Nanobody binding to a Megamonas tail fiber protein domain

The target is the putative tail fiber protein gp53-like C-terminal domain-containing protein from Megamonas.

Target sequence: MTSLGSNLGEFSSNNRGYYWKLPNGLIYQWGDYENRGFGHWQRIDFPIEFPNKIISISAISKRNGVGAAGVNYREDFTNSYCYFMPNGEGQSDYSTHFYWSVIGY

Starting nanobody, numbered sequentially along the chain: QVQLQESGGGLVQAGGSLRLSCAASGSIPDDAEMGWYRQAPGKQRELVAAINPDGGTDYANSVKGRFTISRDNAANTVYLQMNSLKPEDTAVYYCNVPQRVGPSSTEDYWGQGTQVTVSS

The predicted pose of the binder on its target:
Amino acid sequence: MTSLGSNLGEFSSNNRGYYWKLPNGLIYQWGDYENRGFGHWQRIDFPIEFPNKIISISAISKRNGVGAAGVNYREDFTNSYCYFMPNGEGQSDYSTHFYWSVIGY
Amino acid sequence: QVQLQESGGGLVQAGGSLRLSCAASGSIPDDAEMGWYRQAPGKQRELVAAINPDGGTDYANSVKGRFTISRDNAANTVYLQMNSLKPEDTAVYYCNVPQRVGPSSTEDYWGQGTQVTVSS
């Protein structure tokens, strides 16, 4: 263990995903999720609650095919969760995963 | 371990109504979404309706305005009120609870299913 490693903040995980609390107060959280189908919002509960606010939300579909695909988020997100929906054009149910990440403090 | 038991299916005339129930035994996480799926013979299983822990709902386009999902968290039960039923609604209806089992892993829990048959 190096002293520089201990100065990088706290990295951990739980059943909801991964999080990294930086010493400067930023919090990075991320994970993946299996898409349940077209037109179906997927609730992602963050590993920990952001104490103040989210400043960035992103997600991308995990897929092997071609065609336009993206992941929408729902505007009623909170410091504890967000809903995501992979766009369904050309996608099949249960075969599409997405990766998500959120940054805040 | 969660076990799910559906009930309320049966034979009904077109235009009629049915109410499905799904009782969960065991502990359901307070962040668990619950849902109803259906599968007709020779077809893929499809999402019918889902309800989030905070009461938000989502529906397949084919059932919007006719079906209503609700949940009773104290009873660990989810319901599907099906009105204005059509022959196309004929399927086995399944209750589902997805459960996170790791930071990158989700398992689905399914009931045995209940048959809904809509005759013209």

All structures and binding effects described here are inferred by computation, not observed in experiments.

The first variant combines D31N and E33A in CDR1 with S104R in CDR3, and it is expected to be a weaker binder than the starting nanobody. The mutations remove two negative charges and add a positive one. Neither sequence has a reliable binding geometry, so contacts cannot explain the difference. The starting design remains the parent sequence, on which new mutations are made.

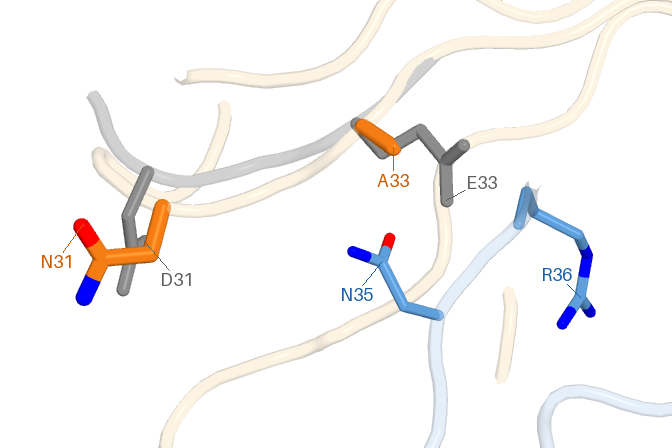
D31N and E33A near target Asn35 and Arg36, with the old binder laid onto the new pose, old side chains in gray, new ones in orange and target residues in blue. These views use one predicted model apiece and draw its polar contacts as dashes; only those that persist from model to model count as bonds in the text.

R100Y, in CDR3, is predicted to impair binding. It trades a flexible, charged side chain for an aromatic ring with a hydroxyl group. The nanobody still has no dependable placement on the target, which leaves the cause open, and the mutation is dropped.

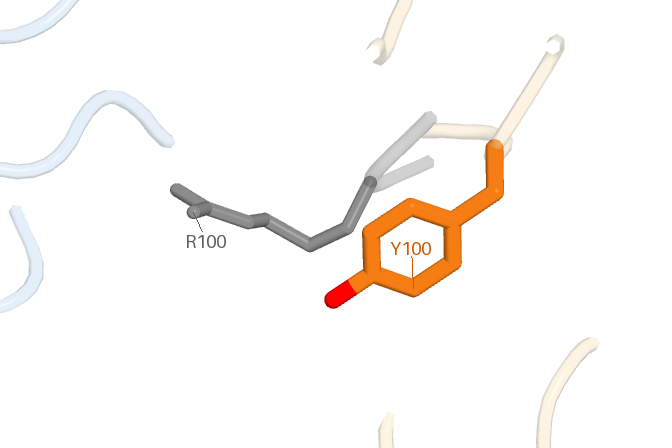
R100Y, with the old binder laid onto the new pose and no target residue near enough to draw.

Three CDR3 mutations together, P98R, R100F and V101I, are expected to help greatly. A well-defined complex now appears. Binder Arg98 forms a salt bridge with target Glu34 and hydrogen bonds to that residue's backbone and to target Tyr33. It also lies against target Arg36, despite their shared charge. Binder Phe100 rests on target Asn15, Arg16 and Tyr33 and hydrogen bonds to Asn15 through its own backbone, while binder Ile101 only grazes Asn15.

Arginine offers reach and several hydrogen bond donors, which proline lacks, and a phenyl ring suits the flat faces of amide, guanidinium and aromatic groups. Both plausibly contribute, although the gain belongs to the three mutations as a set. This variant becomes the parent sequence.

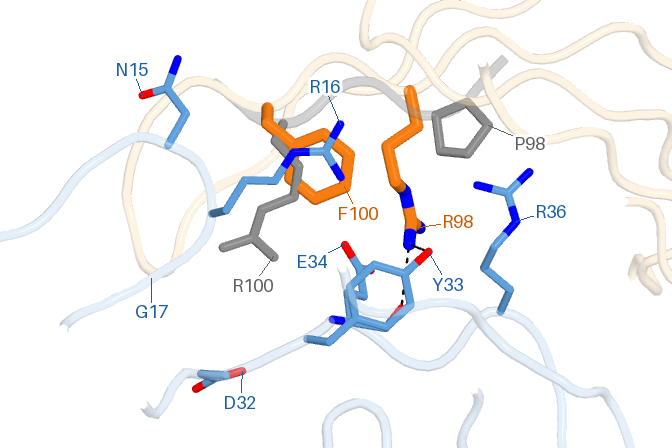
R100F and P98R among target Asn15, Arg16, Tyr33, Glu34 and Arg36.

With D31Q in CDR1 and R98H and I101S in CDR3, the nanobody is expected to be a much weaker binder. Its placement becomes uncertain again. In the parent sequence, binder Asp31 makes a salt bridge with target Arg16, which neutral glutamine cannot reproduce. Histidine is shorter than arginine and mostly uncharged, so it probably replaces the links to target Tyr33 and Glu34 poorly. Either loss could matter, and the parent sequence is kept.

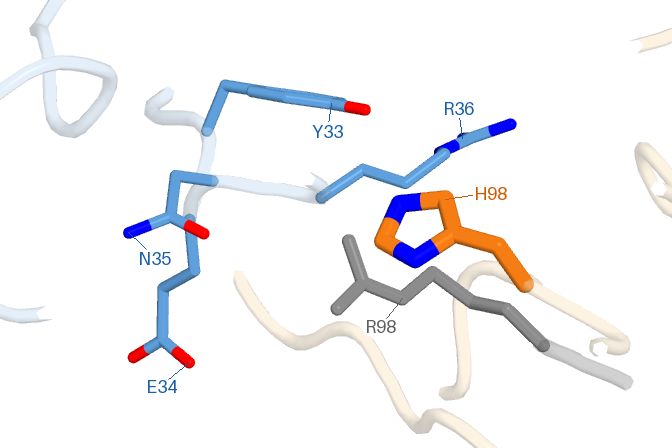
R98H beside target Tyr33, Glu34, Asn35 and Arg36.

The next variant carries N52D and Y59R in CDR2 and R98G in CDR3, and it is predicted to impair binding severely. No convincing complex remains. Glycine removes the whole side chain that binder Arg98 uses to engage target Tyr33 and Glu34. The other mutations put charges on binder Asn52, which touches target Arg43 and hydrogen bonds to Tyr83, and on binder Tyr59, which brushes target His40. Their separate effects are unknown, and none is kept.

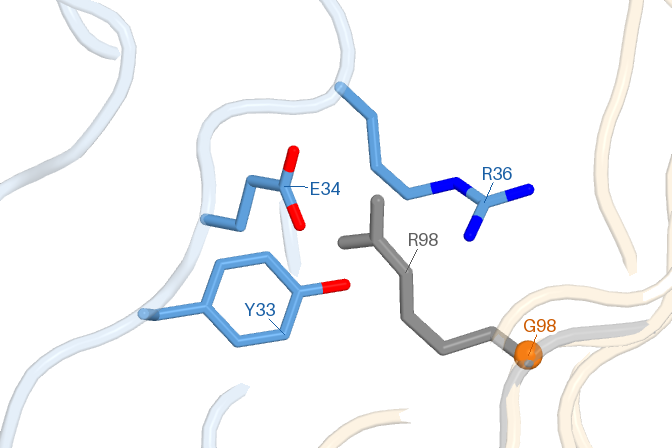
R98G laid onto the earlier pose, with target Tyr33, Glu34 and Arg36.

Combining D54E in CDR2 with N96L and I101F in CDR3 is expected to hurt badly. The model no longer settles on a binding mode. Binder Asp54 forms a salt bridge with target Arg43 in the parent sequence, and glutamate keeps the charge but moves it outward. Leucine cannot make the hydrogen bond from binder Asn96 to target Arg36, and phenylalanine adds bulk at a position that hardly meets the target. Disturbed pairing with the two arginines is a possible cause, and the set is discarded.

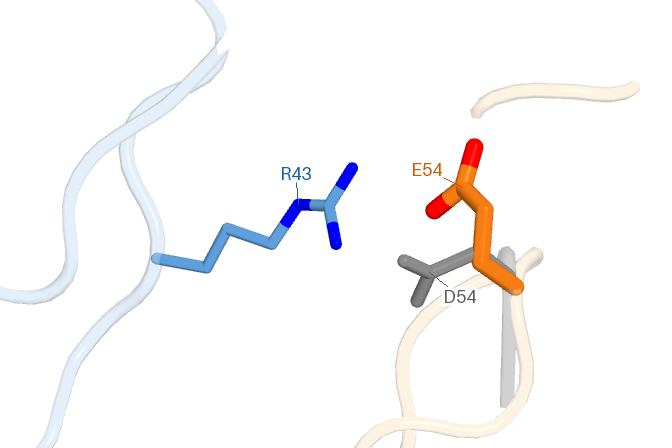
D54E laid onto the earlier pose, next to target Arg43.

D31R and E33D in CDR1, with P53I in CDR2, give what is expected to be a far weaker binder. The docking is again unreliable. Reversing the charge at binder position 31 would turn attraction to target Arg16 into repulsion. Binder Glu33 normally hydrogen bonds to target Tyr33 and forms a salt bridge with target Arg36, and the shorter aspartate may not reach both. Binder Pro53 has only marginal contact with Arg16. The parent sequence stays.

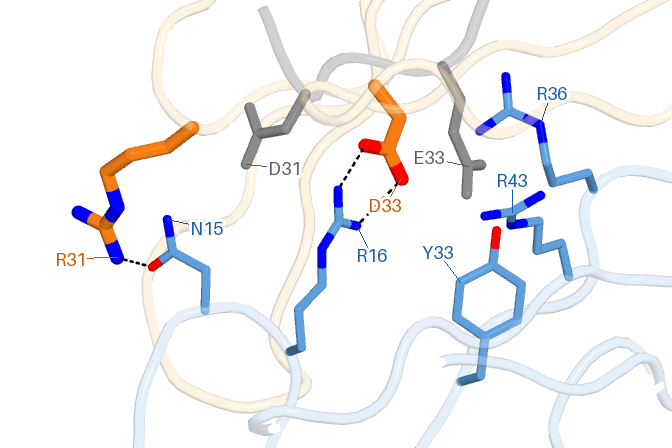
E33D and D31R near target Arg16, Tyr33, Arg36 and Arg43.

On its own, P103L in CDR3 is predicted to impair binding sharply. Binder Pro103 nestles against target Ser13, Asn14, Gly17 and Tyr18, whereas leucine keeps only Tyr18. The effects spread: binder Tyr37 and Asn96 lose their hydrogen bonds to target Arg36, the Phe100 backbone loses its bond to target Asn15, and binder Asp54 approaches the like charge of target Asp45. New hydrogen bonds from binder Ser104 to the backbone of target Asn15 and Asp32 do not compensate. Proline's compact, rigid ring probably both fits this patch and shapes the loop, and it is retained.

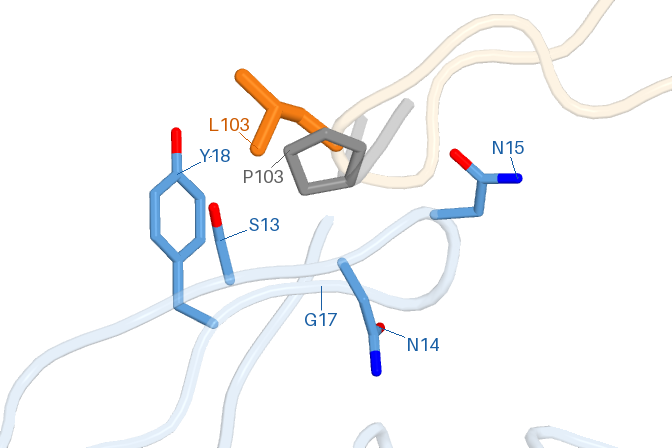
P103L against target Ser13, Asn14, Asn15, Gly17 and Tyr18.

A variant with P53N in CDR2 and F100A and T106D in CDR3 is expected to be a much weaker binder. It has no trustworthy bound structure. Alanine removes the ring that covers target Asn15, Arg16 and Tyr33. Aspartate at binder position 106 also places a negative charge where threonine lightly touches target Glu34. Lost packing and repulsion are both plausible, and the parent sequence is unchanged.

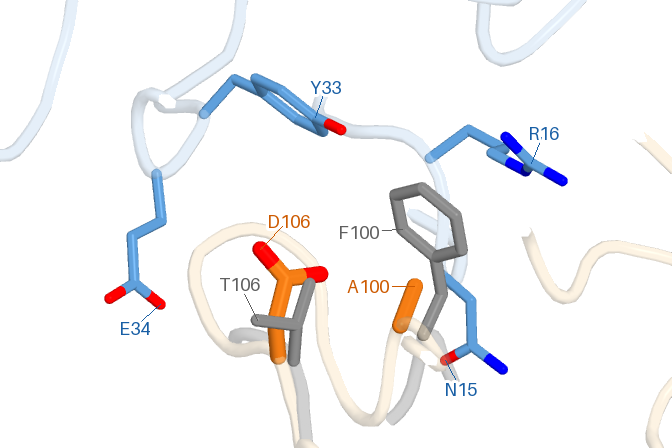
F100A and T106D laid onto the earlier pose, with target Asn15, Arg16, Tyr33 and Glu34.

A50H in CDR2, with G102S and S104T in CDR3, is predicted to leave binding about the same. Binder His50 hydrogen bonds to target Arg36, which alanine scarcely reaches, and Thr104 sits more fully on target Tyr18 and Asp32. However, Ser102 lacks the backbone hydrogen bond that glycine makes to target Asn15.

Elsewhere, the salt bridge to target Arg16 passes from binder Asp31 to Glu33, which also nears the like charge of target Asp45. Binder Asp58 exchanges its hydrogen bond to target His40 for a salt bridge with Arg74, and binder Asn52 loses its bond to target Tyr83. Gains and losses seem to cancel, and the mutations are not carried forward.

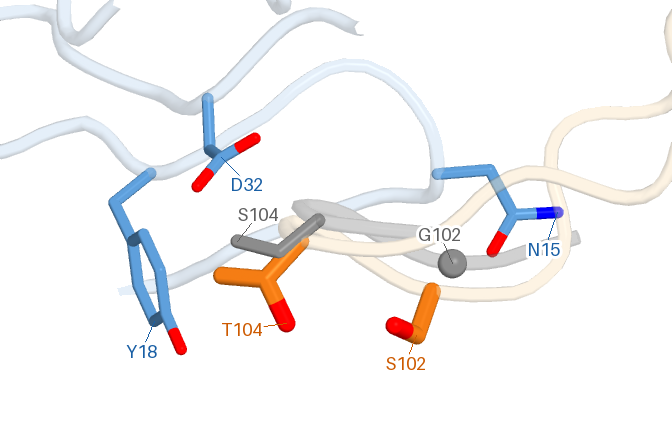
S104T and G102S beside target Asn15, Tyr18 and Asp32.

E33D in CDR1, P53K in CDR2 and P103K in CDR3 are together expected to hurt a great deal. The complex becomes ill defined. This variant shortens the acid that reaches target Tyr33 and Arg36, puts a positive charge near target Arg16, and replaces the proline that fits against target Gly17 and Tyr18. Any of these could be responsible, and all are set aside.

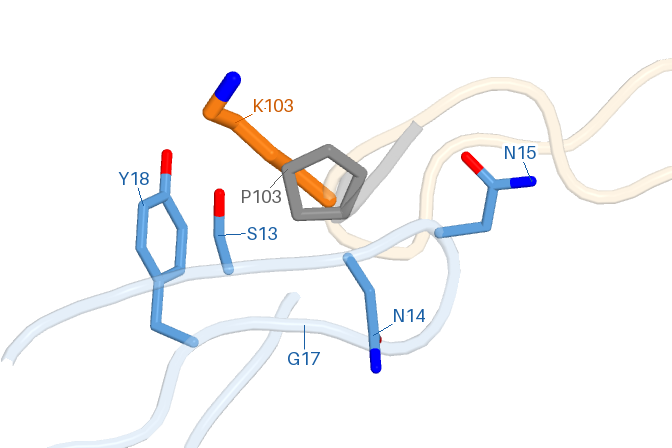
P103K near target Ser13, Asn14, Asn15, Gly17 and Tyr18.

The single CDR3 mutation R98Y is predicted to impair binding severely. The reliable pose disappears, and here the loss can be assigned to one position. Tyrosine can pack and hydrogen bond, but it cannot form a salt bridge with target Glu34 or match arginine's spread of donors. Together with the histidine and glycine variants, this suggests that the site needs a long, positive side chain, even with target Arg36 nearby. Binder Arg98 stays.

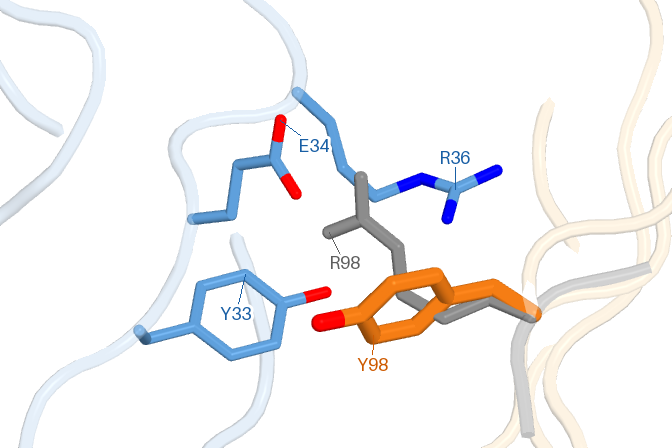
R98Y laid onto the earlier pose, with target Tyr33, Glu34 and Arg36.

N52V, in CDR2, is predicted to improve binding. Valine keeps the packing against target Arg43 and gives up asparagine's hydrogen bond to target Tyr83, so the contacts alone do not explain the gain. A small nonpolar group may suit the hydrocarbon stretch of Arg43 and cost less to remove from water than an amide. This variant becomes the parent sequence.

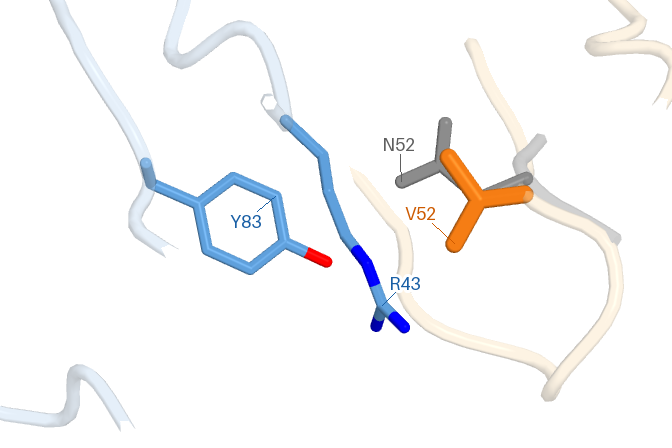
N52V beside target Arg43 and Tyr83.

Adding D58G in CDR2 and F100L and P103T in CDR3 is expected to produce a far weaker binder. No pose is well supported. Binder Asp58 lies against target His40 and Trp41 and hydrogen bonds to His40 and the Trp41 backbone, and glycine has no side chain to do this. Leucine lacks the flat face of binder Phe100, and threonine lacks the rigidity of binder Pro103. With three contact sites altered, the cause cannot be narrowed down, and the variant is dropped.

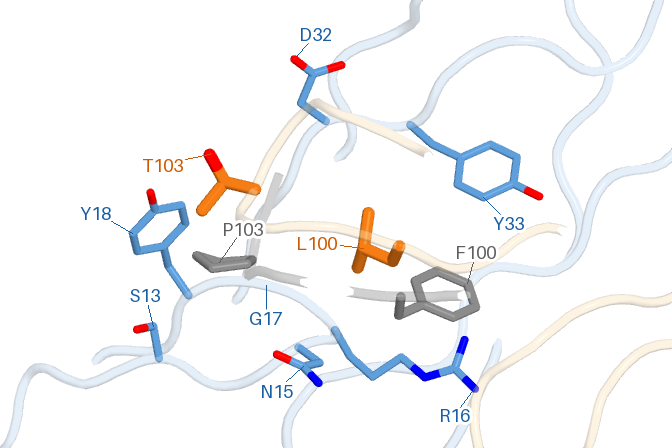
P103T and F100L laid onto the earlier pose, with target Ser13, Asn15, Arg16, Gly17, Tyr18 and Tyr33.

F100D alone, in CDR3, is expected to hurt severely. The nanobody loses its defined position on the target. An aspartate might seem a good partner for target Arg16, but it is small and strongly hydrated, and it cannot cover target Asn15, Arg16 and Tyr33 as the ring does. This position appears to need packing surface more than a complementary charge, so binder Phe100 remains.

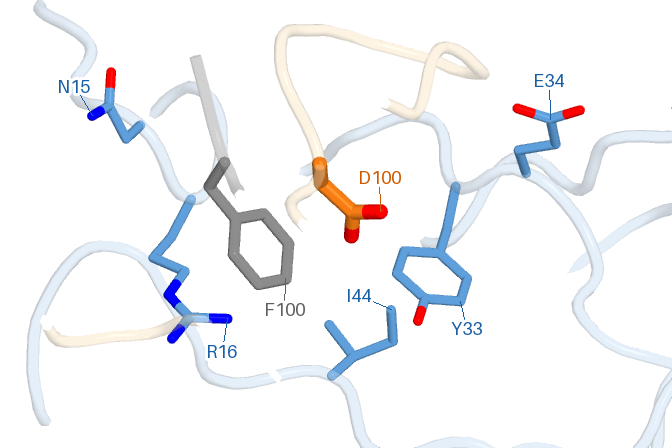
F100D laid onto the earlier pose, with target Asn15, Arg16, Tyr33, Glu34 and Ile44.

With P29S in CDR1, G56Y in CDR2 and S104L in CDR3, the nanobody is expected to be a stronger binder. Binder Gly56 only skims target Tyr83, but tyrosine lies against target Arg43, Arg74 and Tyr83 and hydrogen bonds to Arg74. Aromatic rings pair well with arginine's flat, positive end. Binder Leu104 presses on target Tyr18, Gly31 and Asp32, where serine makes little contact, and binder position 29 has no lasting contact in either form.

Binder Glu33 also gains packing on target Tyr33, while binder Leu47 loses a backbone hydrogen bond to target His40. The added surface at binder positions 56 and 104 is the likely benefit, though neither is tested alone. All three mutations enter the parent sequence.

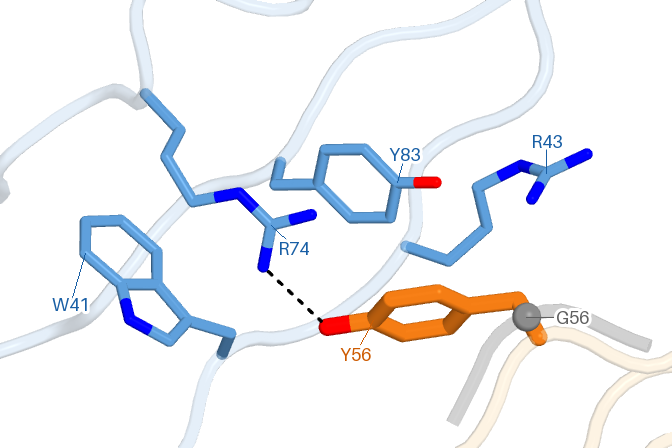
G56Y among target Trp41, Arg43, Arg74 and Tyr83.

The CDR3 mutations F100Y, P103R and L104I are predicted to impair binding greatly. The nanobody shifts on the target. Binder Tyr100 still touches target Asn15 and Arg16, but it loses target Tyr33 and the backbone bond to Asn15. Binder Arg103 just reaches Asn15, abandoning proline's patch, and Ile104 sits on target Gly17 and Tyr18 instead of Tyr18, Gly31 and Asp32. Binder Asp31, Glu33 and Tyr56 also lose contacts. Removing the proline may drive the shift, as the effect of P103L suggests, but the other mutations may contribute. The parent sequence is kept.

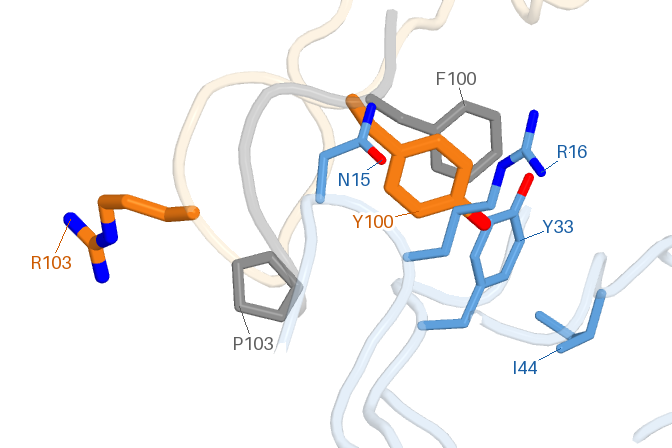
P103R and F100Y, with the old binder laid onto the new pose, near target Asn15, Arg16, Tyr33 and Ile44.

The best design overall carries P29S, N52V, G56Y, P98R, R100F, V101I and S104L. It has a confidently modelled interface and is expected to be a much stronger binder than the starting nanobody.

Final sequence: QVQLQESGGGLVQAGGSLRLSCAASGSISDDAEMGWYRQAPGKQRELVAAIVPDGYTDYANSVKGRFTISRDNAANTVYLQMNSLKPEDTAVYYCNVRQFIGPLSTEDYWGQGTQVTVSS

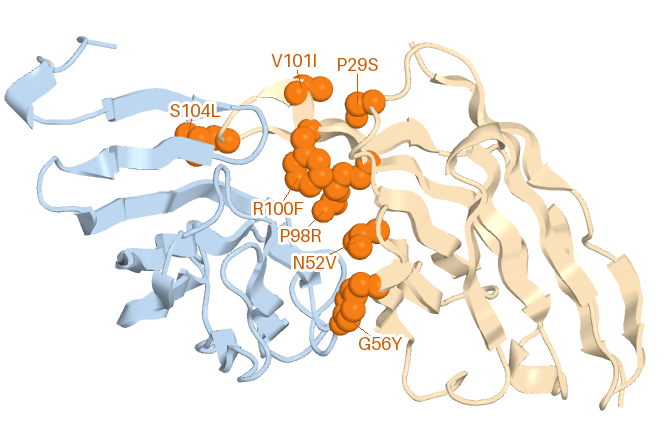
The whole final complex, with the target in pale blue, the binder in pale orange and the side chains that differ from the start as orange spheres.

For this target, the predictions favor a CDR3 with arginine at 98 to engage target Tyr33 and Glu34, phenylalanine at 100 to cover target Asn15, Arg16 and Tyr33, and proline at 103 to fit target Ser13, Gly17 and Tyr18. Single mutations support each of these, as they do valine over asparagine at binder position 52, beside target Arg43. Tyrosine at 56, against target Arg43, Arg74 and Tyr83, and leucine at 104, against target Tyr18, Gly31 and Asp32, are favored only as part of a group.

Around these, the models pair the target's arginines with acidic and polar binder residues: Asp31 with Arg16, Asp54 with Arg43, and Glu33, Tyr37 and Asn96 with Arg36. Binder Asp58 holds target His40 and Trp41, and the Gly102 backbone bonds to target Asn15. The predictions argue against replacing binder Arg98 or Pro103 and against putting a small or charged residue at 100. With less certainty, since these changes come only in combinations, they also discourage removing the binder's contacting acids or altering their length.